# Mutating a helical minibinder against a glutaredoxin-related protein

The starting design is a 64-residue minibinder whose helices and C-terminal loop settle around a largely hydrophobic patch on a glutaredoxin-related protein from Pseudomonadota.

Target: MTRPLLDQARIHPAALAQISTYHTHLIAEVEAAVAANKVVVVGMGLNPFPAKARKILERNGTPYTYLSYGNYFSSWRPRLALKLWSGWSTFPMIFVNGTLIGGATDLQKLIDSGEFARLLG

Starting design: MSEEERAVQRTYEALEPDEQREFDRAMAGFKRQVRAEAKREGLPESETFRIMLREQAPDMFEEQ

Modelled complex:
């Protein structure tokens, strides 16, 4: 089962060129962090949920890498690019061994069920 | 109170005091931009604020 995405064949080449360069440096930065670290939290400033996710990980004794991009009043376009790339519409975006697991609530559920430990390996 | 003002209030109330101070500084900067845009377009500041907040601070309106 795959999430719905507009087929690239249905995107005019000029539009695709713009899409393909839309804040790609920031996406590459996140991908590099995810490749190098078991747990990555991608968040933003002035948002309590990235902080909540980090506290959950700290209480669980789990090391993590934190990337933060702007706040409510800055960098909304780069953050939009991250949402378009990942398909996740809120912050934080939490990655465990390259797998996006969701946000703070999803993290807590996986820890409570024991699945988070399995995902860590 | 407008939906936009409620979103701002909800967001602000969820912050620790030091974060509230940072939010106040960021909001002051945003309001300066709103005033300039409202003057440029000849629109009321309150209407301009609501439009710009939704356009430029969309994360304030995302469900968590």
């Amino acid at each position: 089962m795959t999430r719905p995405l507009l087929d690239q064949a249905r995107i005019h080449p000029a539009a695709l060129a713009q899409i393909s360069t839309y804040h790609t440096h920031l996406i590459a930065e996140v991908e590099a962090a995810v490749a190098a670290n078991k747990v990555v939290v991608v968040g933003m400033g002035l948002n309590p949920f990235p902080a909540k996710a980090r506290k959950i990980l700290e209480r669980n004794g789990t090391p993590y890498t934190y990337l933060s991009y702007g706040n409510y009043f800055s960098s909304w376009r780069p953050r939009l690019a991250l949402k378009l790339w990942s398909g996740w519409s809120t912050f934080p975006m939490i990655f465990v061994n390259g797998t996006l697991i969701g946000g703070a609530t999803d993290l807590q559920k996986l820890i409570d069920s024991g699945e988070f430990a399995r995902l860590l390996g | 109170m407008s939906e936009e003002e409620r979103a701002v209030q909800r967001t602000y109330e969820a912050l620790e005091p030091d974060e509230q101070r940072e939010f106040d500084r960021a909001m002051a900067g945003f309001k300066r931009q709103v005033r300039a845009e409202a003057k440029r377009e000849g629109l009321p500041e309150s209407e301009t604020f609501r439009i710009m907040l939704r356009e430029q601070a969309p994360d304030m309106f995302e469900e968590q």

The binder's second helix gathers Phe23, Ala26, Met27 and Phe30 around target Phe73, while binder Leu15, Glu22 and Phe23 meet target Leu46. Thr11, on the binder's first helix, leans against target Tyr72. The binder's C-terminal loop runs across target Tyr72, Phe73 and Trp76 and ends at target Phe49, its Asp59 forming salt bridges with target Arg79 and Lys83. All structures here, and all verdicts on whether binding rises, falls or holds, come from computation rather than experiment.

## F23L

F23L sharply reduces predicted binding relative to the starting design. The leucine, in helix 2, still reaches target Leu46 and Phe73, but the surroundings shift: binder Leu53 and Ala57 close on Phe73 while Met60 leaves it. A leucine probably cannot fill the space between these target residues as a broad, flat ring does. Phe23 stays.

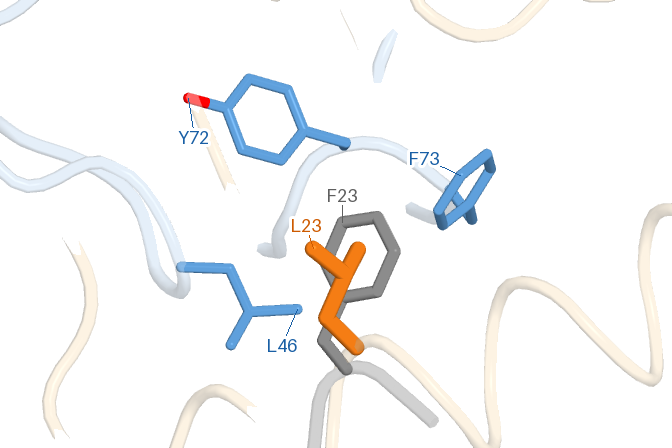
F23L beside target Leu46, Tyr72 and Phe73, with the old side chain gray, the new one orange and target residues blue. In every panel, a dashed line is a polar contact in that particular model; the discussion ignores those that don't recur across predictions.

## E19I + F30L + E62W

With E19I + F30L + E62W, predicted binding is greatly reduced, and the starting design stands. In helix 2, Ile19 engages target Leu46, which the glutamate only grazed, and Leu30 stays against target Phe73. In the binder's loop, Trp62 trades faint contacts with target Lys83, Ser89 and Thr90 for Trp76. Losing an aromatic partner for Phe73 may outweigh the added hydrophobic contact, though the mutations cannot be separated.

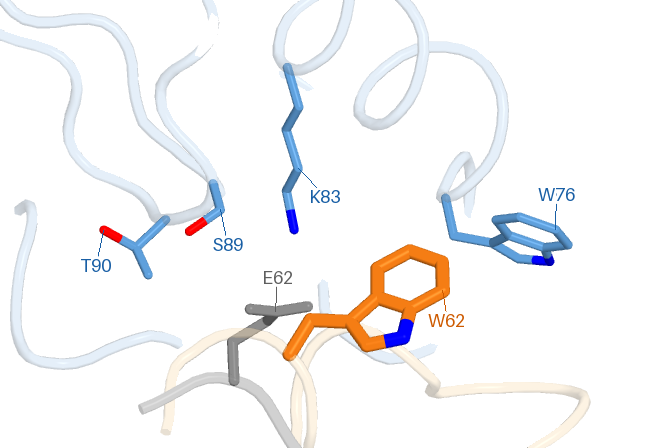
E62W with target Trp76, Lys83, Ser89 and Thr90.

## T11V + A14M + M27Y + Q56I

T11V + A14M + M27Y + Q56I improves predicted binding and becomes the best design so far. Binder Val11 keeps the contact with target Tyr72, and binder Tyr27 the one with Phe73. Met14, in helix 1, extends over target Pro48 and Phe49, where alanine scarcely reached the proline. Ile56, in helix 3, lies against target Phe73 and Trp76, whereas glutamine only skimmed Tyr72 and Trp76. Fuller nonpolar cover of these rings is a plausible cause, but the credit belongs to the set.

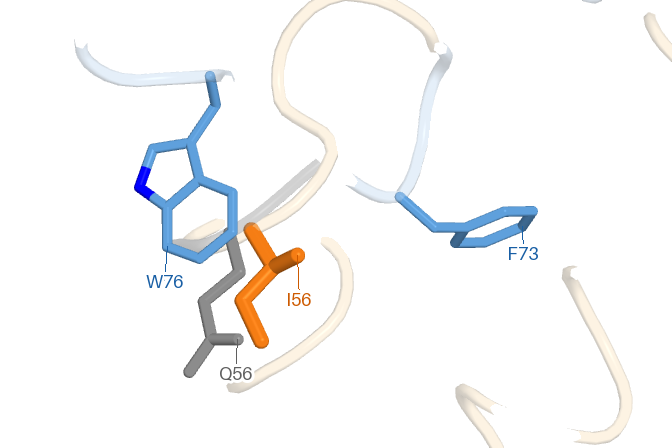
Q56I with target Phe73 and Trp76.

## M60R

On this new background, M60R reduces predicted binding severely and is dropped. Met60 lies in the binder's C-terminal loop against target Tyr72 and Phe73; with arginine there, the binder can no longer be placed reliably. The likely trouble is burying a charge where a flexible, nonpolar side chain fitted the rings.

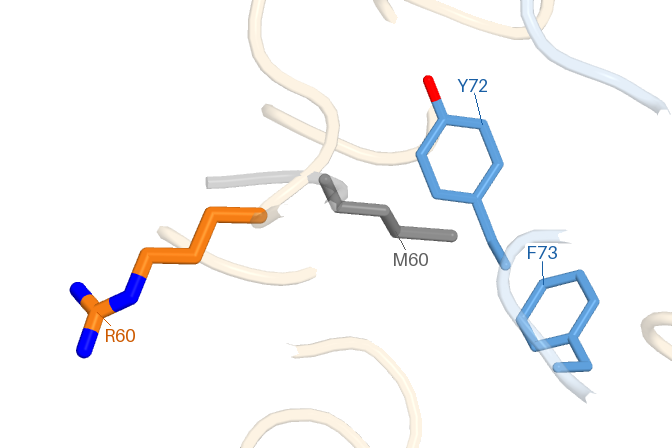
M60R with target Tyr72 and Phe73.

## P58Q

Predicted binding is improved by P58Q, which is carried forward. The glutamine rests on target Trp76 as the proline did, and neighbouring binder Ala57 gains contact with target Phe73. Proline restricts the backbone, so replacing it may let the loop settle more closely.

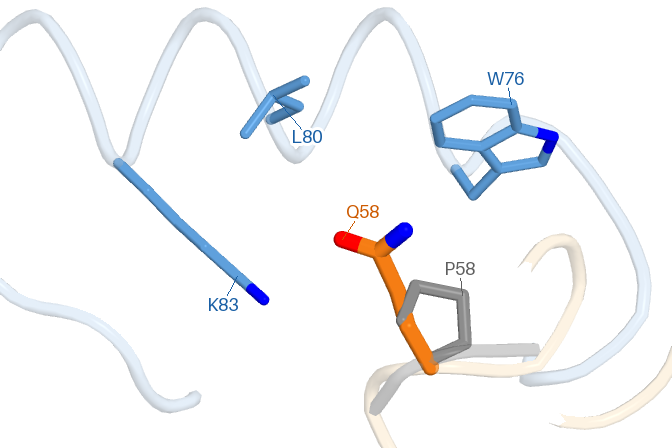
P58Q with target Trp76, Leu80 and Lys83.

## E22K + E55L + Q64N

Adding E22K + E55L + Q64N improves predicted binding, and all three join the best design so far. Leu55, in helix 3, offers target Trp76 a nonpolar partner in place of an acid, and the binder's terminal Asn64 keeps target Phe49 while adding Thr90. Binder Lys22 and Leu15 ease away from target Leu46, and a salt bridge appears between binder Glu16 and target Lys55. Which change matters most is unresolved.

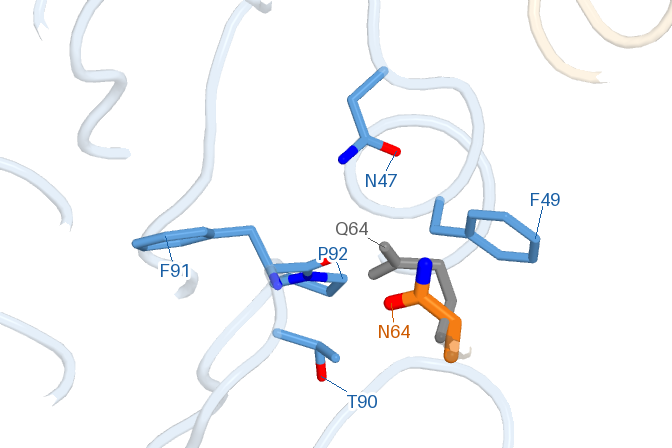
Q64N with target Asn47, Phe49, Thr90 and Phe91.

## V11F

V11F leaves predicted binding much reduced, so valine stays. The phenylalanine meets target Pro48 instead of Tyr72. Binder Leu15 and Glu19 gain contact with target Leu46, but binder Leu55 and Ile56 lose target Trp76, and Ile56 replaces Ala57 against Tyr72. The ring seems too large for this spot on helix 1, disturbing even distant contacts.

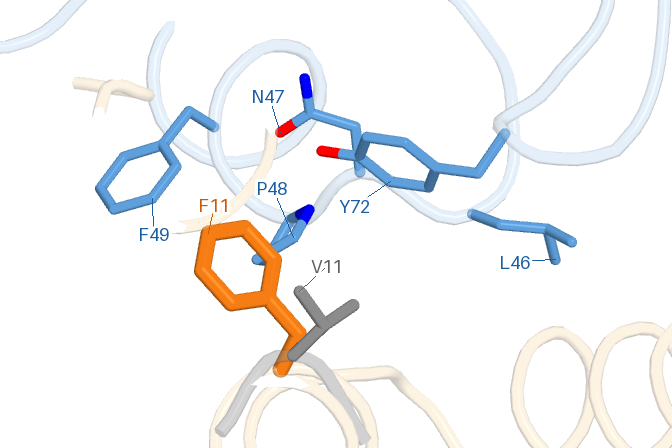
V11F with target Leu46, Pro48, Phe49 and Tyr72.

## N64V

Predicted binding is essentially unchanged by N64V, and the mutation is not kept. Valine gives up the asparagine's contacts with target Phe49 and Thr90, and the binder's Glu16 salt bridge also goes. Binder Glu63 apparently compensates, moving against Phe49 and hydrogen bonding to target Asn47 and Tyr72. The tail may have several comparable ways to lie.

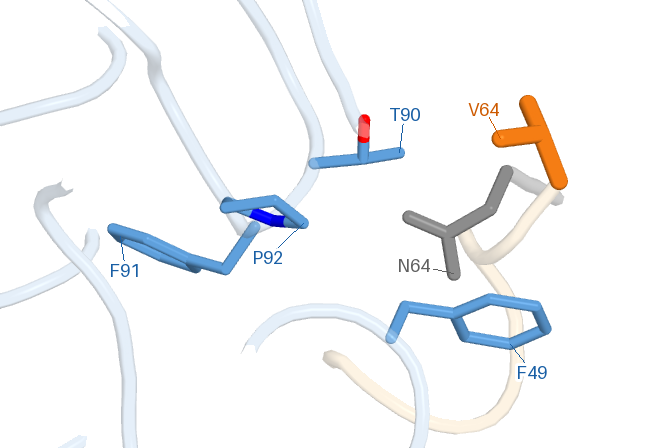
N64V with target Phe49, Thr90, Phe91 and Pro92.

## E19R + L53F + D59E + E63H

The mutant E19R + L53F + D59E + E63H shows strongly reduced predicted binding and is set aside. Binder Glu59 preserves the aspartate's contacts, salt bridges included, Arg19 remains marginal, and Phe53 finds no lasting partner. Binder His63 gains target Phe49, and Asn64 hydrogen bonds to target Ala104 and Thr105. However, binder Leu55 loses target Trp76, and binder Ala57 loses Tyr72 and Phe73. Gains at the tail seem a poor exchange for central packing.

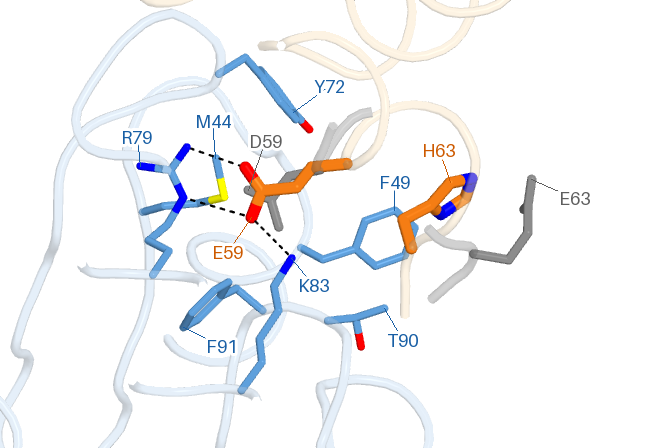
D59E and E63H with target Met44, Phe49, Tyr72, Arg79, Lys83 and Thr90.

## K22Y + A26W + N64E

K22Y + A26W + N64E reduces predicted binding drastically and is discarded. No dependable bound arrangement emerges. Beforehand, binder Lys22 hardly reaches target Leu46 and Asn64 sits in the adaptable tail, whereas Ala26 directly faces target Phe73. Crowding by tryptophan at that close approach is a reasonable, unproven suspicion.

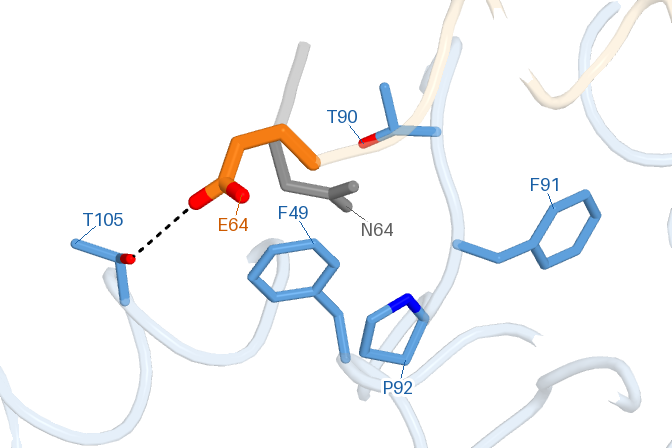
N64E with target Phe49, Thr90, Phe91 and Thr105.

## L15V + F23Y + A57G + D59L

Predicted binding is heavily reduced with L15V + F23Y + A57G + D59L, and none is retained. The binder's position becomes uncertain, so only the old contacts offer clues. Leucine cannot reproduce the salt bridges from Asp59 to target Arg79 and Lys83, and binder Tyr23 brings a hydroxyl to the nonpolar site at target Leu46 and Phe73. The other mutations trim side chains that met target Pro48, Tyr72 and Phe73. Any could contribute.

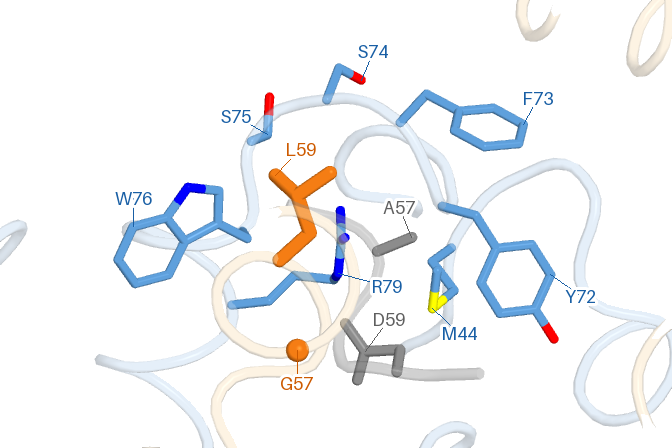
D59L and A57G, laid onto the earlier design's pose, with target Met44, Tyr72, Phe73, Trp76 and Arg79.

## F30E + A57R + Q58L

For F30E + A57R + Q58L, predicted binding is far reduced, and the best design so far stands. The mutant yields no convincing complex. Binder Phe30 and Ala57 both contacted target Phe73, and both become charged. That looks more damaging than offering leucine to target Trp76, although no mutation is tested alone.

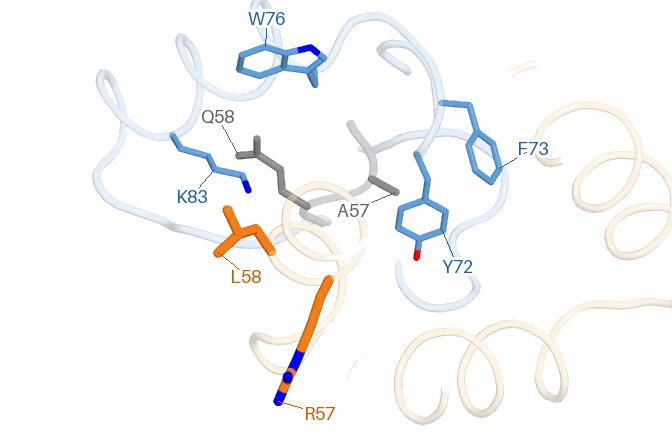
Q58L and A57R with target Tyr72, Phe73, Trp76 and Lys83.

## L15F + K22W + Q58F

L15F + K22W + Q58F markedly reduces predicted binding and is left behind. Large rings replace binder side chains that lay on target Pro48, near Leu46 and on Trp76, respectively. They may not fit, but without a trustworthy model of the complex the contacts cannot tell us.

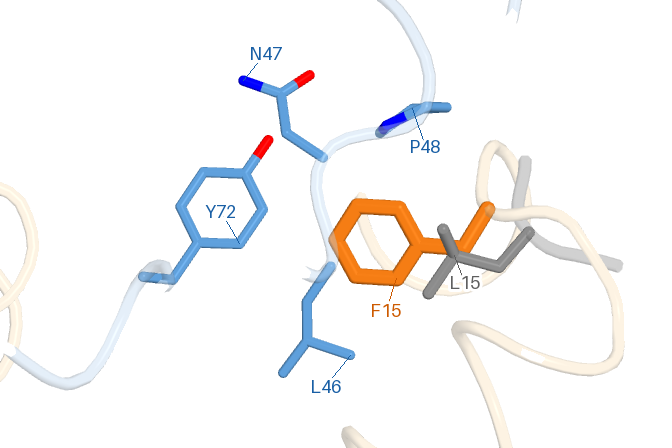
L15F, laid onto the earlier design's pose, with target Leu46, Asn47, Pro48 and Tyr72.

## E19A + Y27L + M60Y

Combining E19A + Y27L + M60Y reduces predicted binding steeply, so nothing carries forward. How this mutant docks is unclear. Binder Glu19 was peripheral, but Tyr27 and Met60 both bordered target Phe73. Shrinking one and putting a rigid ring at the other could spoil that fit.

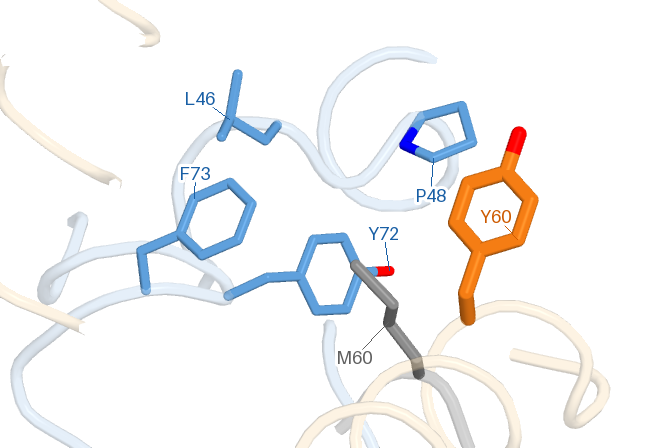
M60Y with target Leu46, Pro48, Tyr72 and Phe73.

## M14V + Y27D + A57I

Predicted binding is greatly reduced for M14V + Y27D + A57I, which is also dropped. With no reliable placement, the explanations are tentative. Valine lacks the methionine's reach toward target Pro48 and Phe49, aspartate puts a charge beside target Phe73, and isoleucine adds bulk where alanine lay against Tyr72 and Phe73.

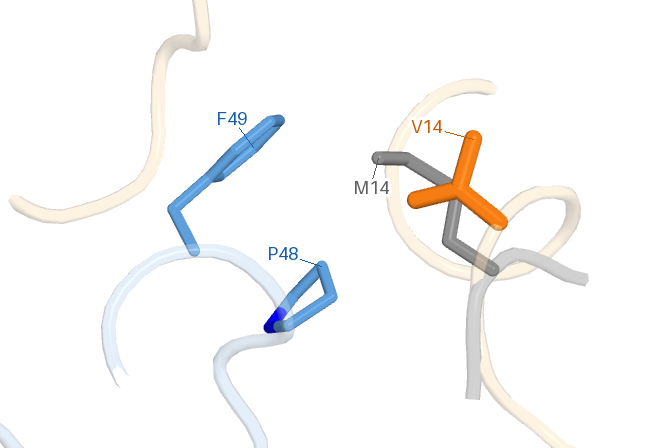
M14V with target Pro48 and Phe49.

## V11Y + E19M + N64Y

V11Y + E19M + N64Y gives sharply reduced predicted binding and is not adopted. The binder has no well-defined seat on the target. Its Glu19 and Asn64 were at the margins, whereas tyrosine replaces the compact Val11 against target Tyr72. The resemblance to V11F makes that mutation the leading suspect.

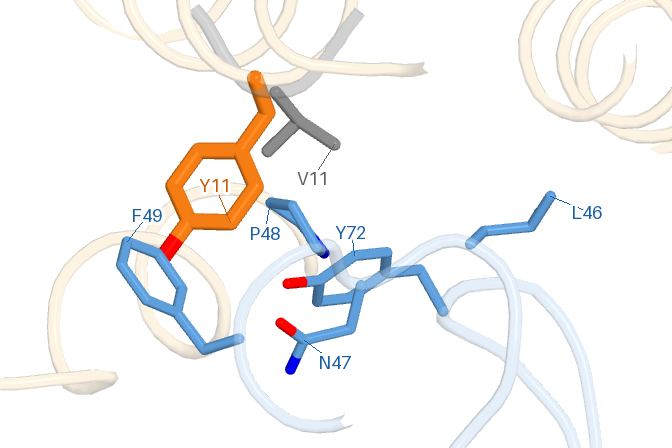
V11Y with target Leu46, Pro48, Phe49 and Tyr72.

## V11W

V11W alone strongly reduces predicted binding, and valine remains. Where valine met only target Tyr72, tryptophan also spreads over Asn47, Pro48 and Phe49 and hydrogen bonds to the tyrosine. Binder Leu15 and Glu19 gain contacts nearby. Yet binder Ala57, Gln58 and Asp59 lose target Phe73, Trp76 and Met44, respectively. As with phenylalanine, bulk on helix 1 appears to unseat the binder's C-terminal region.

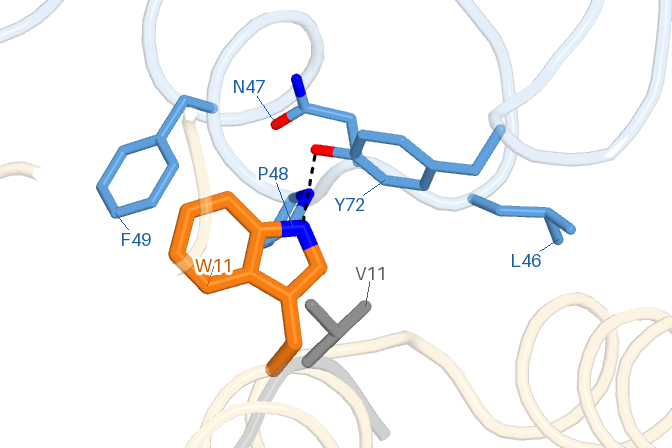
V11W with target Asn47, Pro48, Phe49 and Tyr72.

## The resulting design and what the target wants

The best design overall carries T11V + A14M + E22K + M27Y + E55L + Q56I + P58Q + Q64N. Its predicted binding is greatly improved over the start, and its interface is modelled with confidence.

Final design: MSEEERAVQRVYEMLEPDEQRKFDRAYAGFKRQVRAEAKREGLPESETFRIMLRLIAQDMFEEN

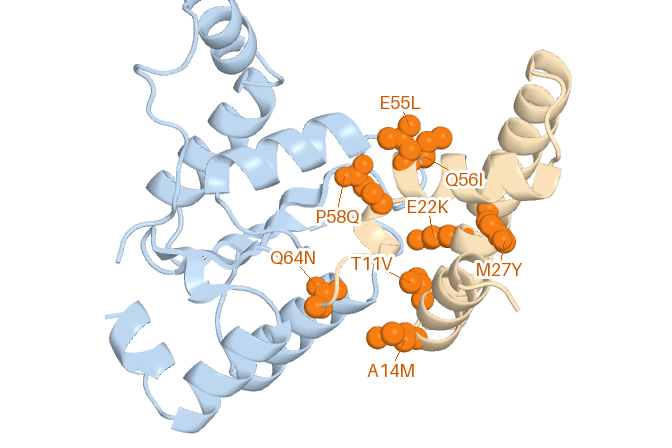
The final complex, with the target pale blue, the binder pale orange and side chains that differ from the start as orange spheres.

The predictions favor a snug, mostly nonpolar cradle for target Tyr72, Phe73 and Trp76. On the binder's second helix, that means aromatic residues at 23, 27 and 30 around a small Ala26, with the most direct evidence for Phe23. Binder Leu55 and Ile56 cover Trp76, a small Ala57 and a flexible Met60 meet Tyr72 and Phe73, and glutamine is preferred to proline at 58. Helix 1 does best with a compact residue such as valine at 11, alongside a long Met14 reaching target Pro48 and Phe49.

Around this core, binder Asp59 pairs with target Arg79 and Lys83 and seems worth keeping, though it is never mutated alone. Binder position 64 is more forgiving, accepting valine as well as asparagine. The predictions argue against large rings at 11, leucine at 23 and arginine at 60. Less directly, they disfavor charge at 27, 30 or 57 and bulk at 26 or 57. Extra contacts at the rim do not appear to repay any loosening around the target's central aromatic rings.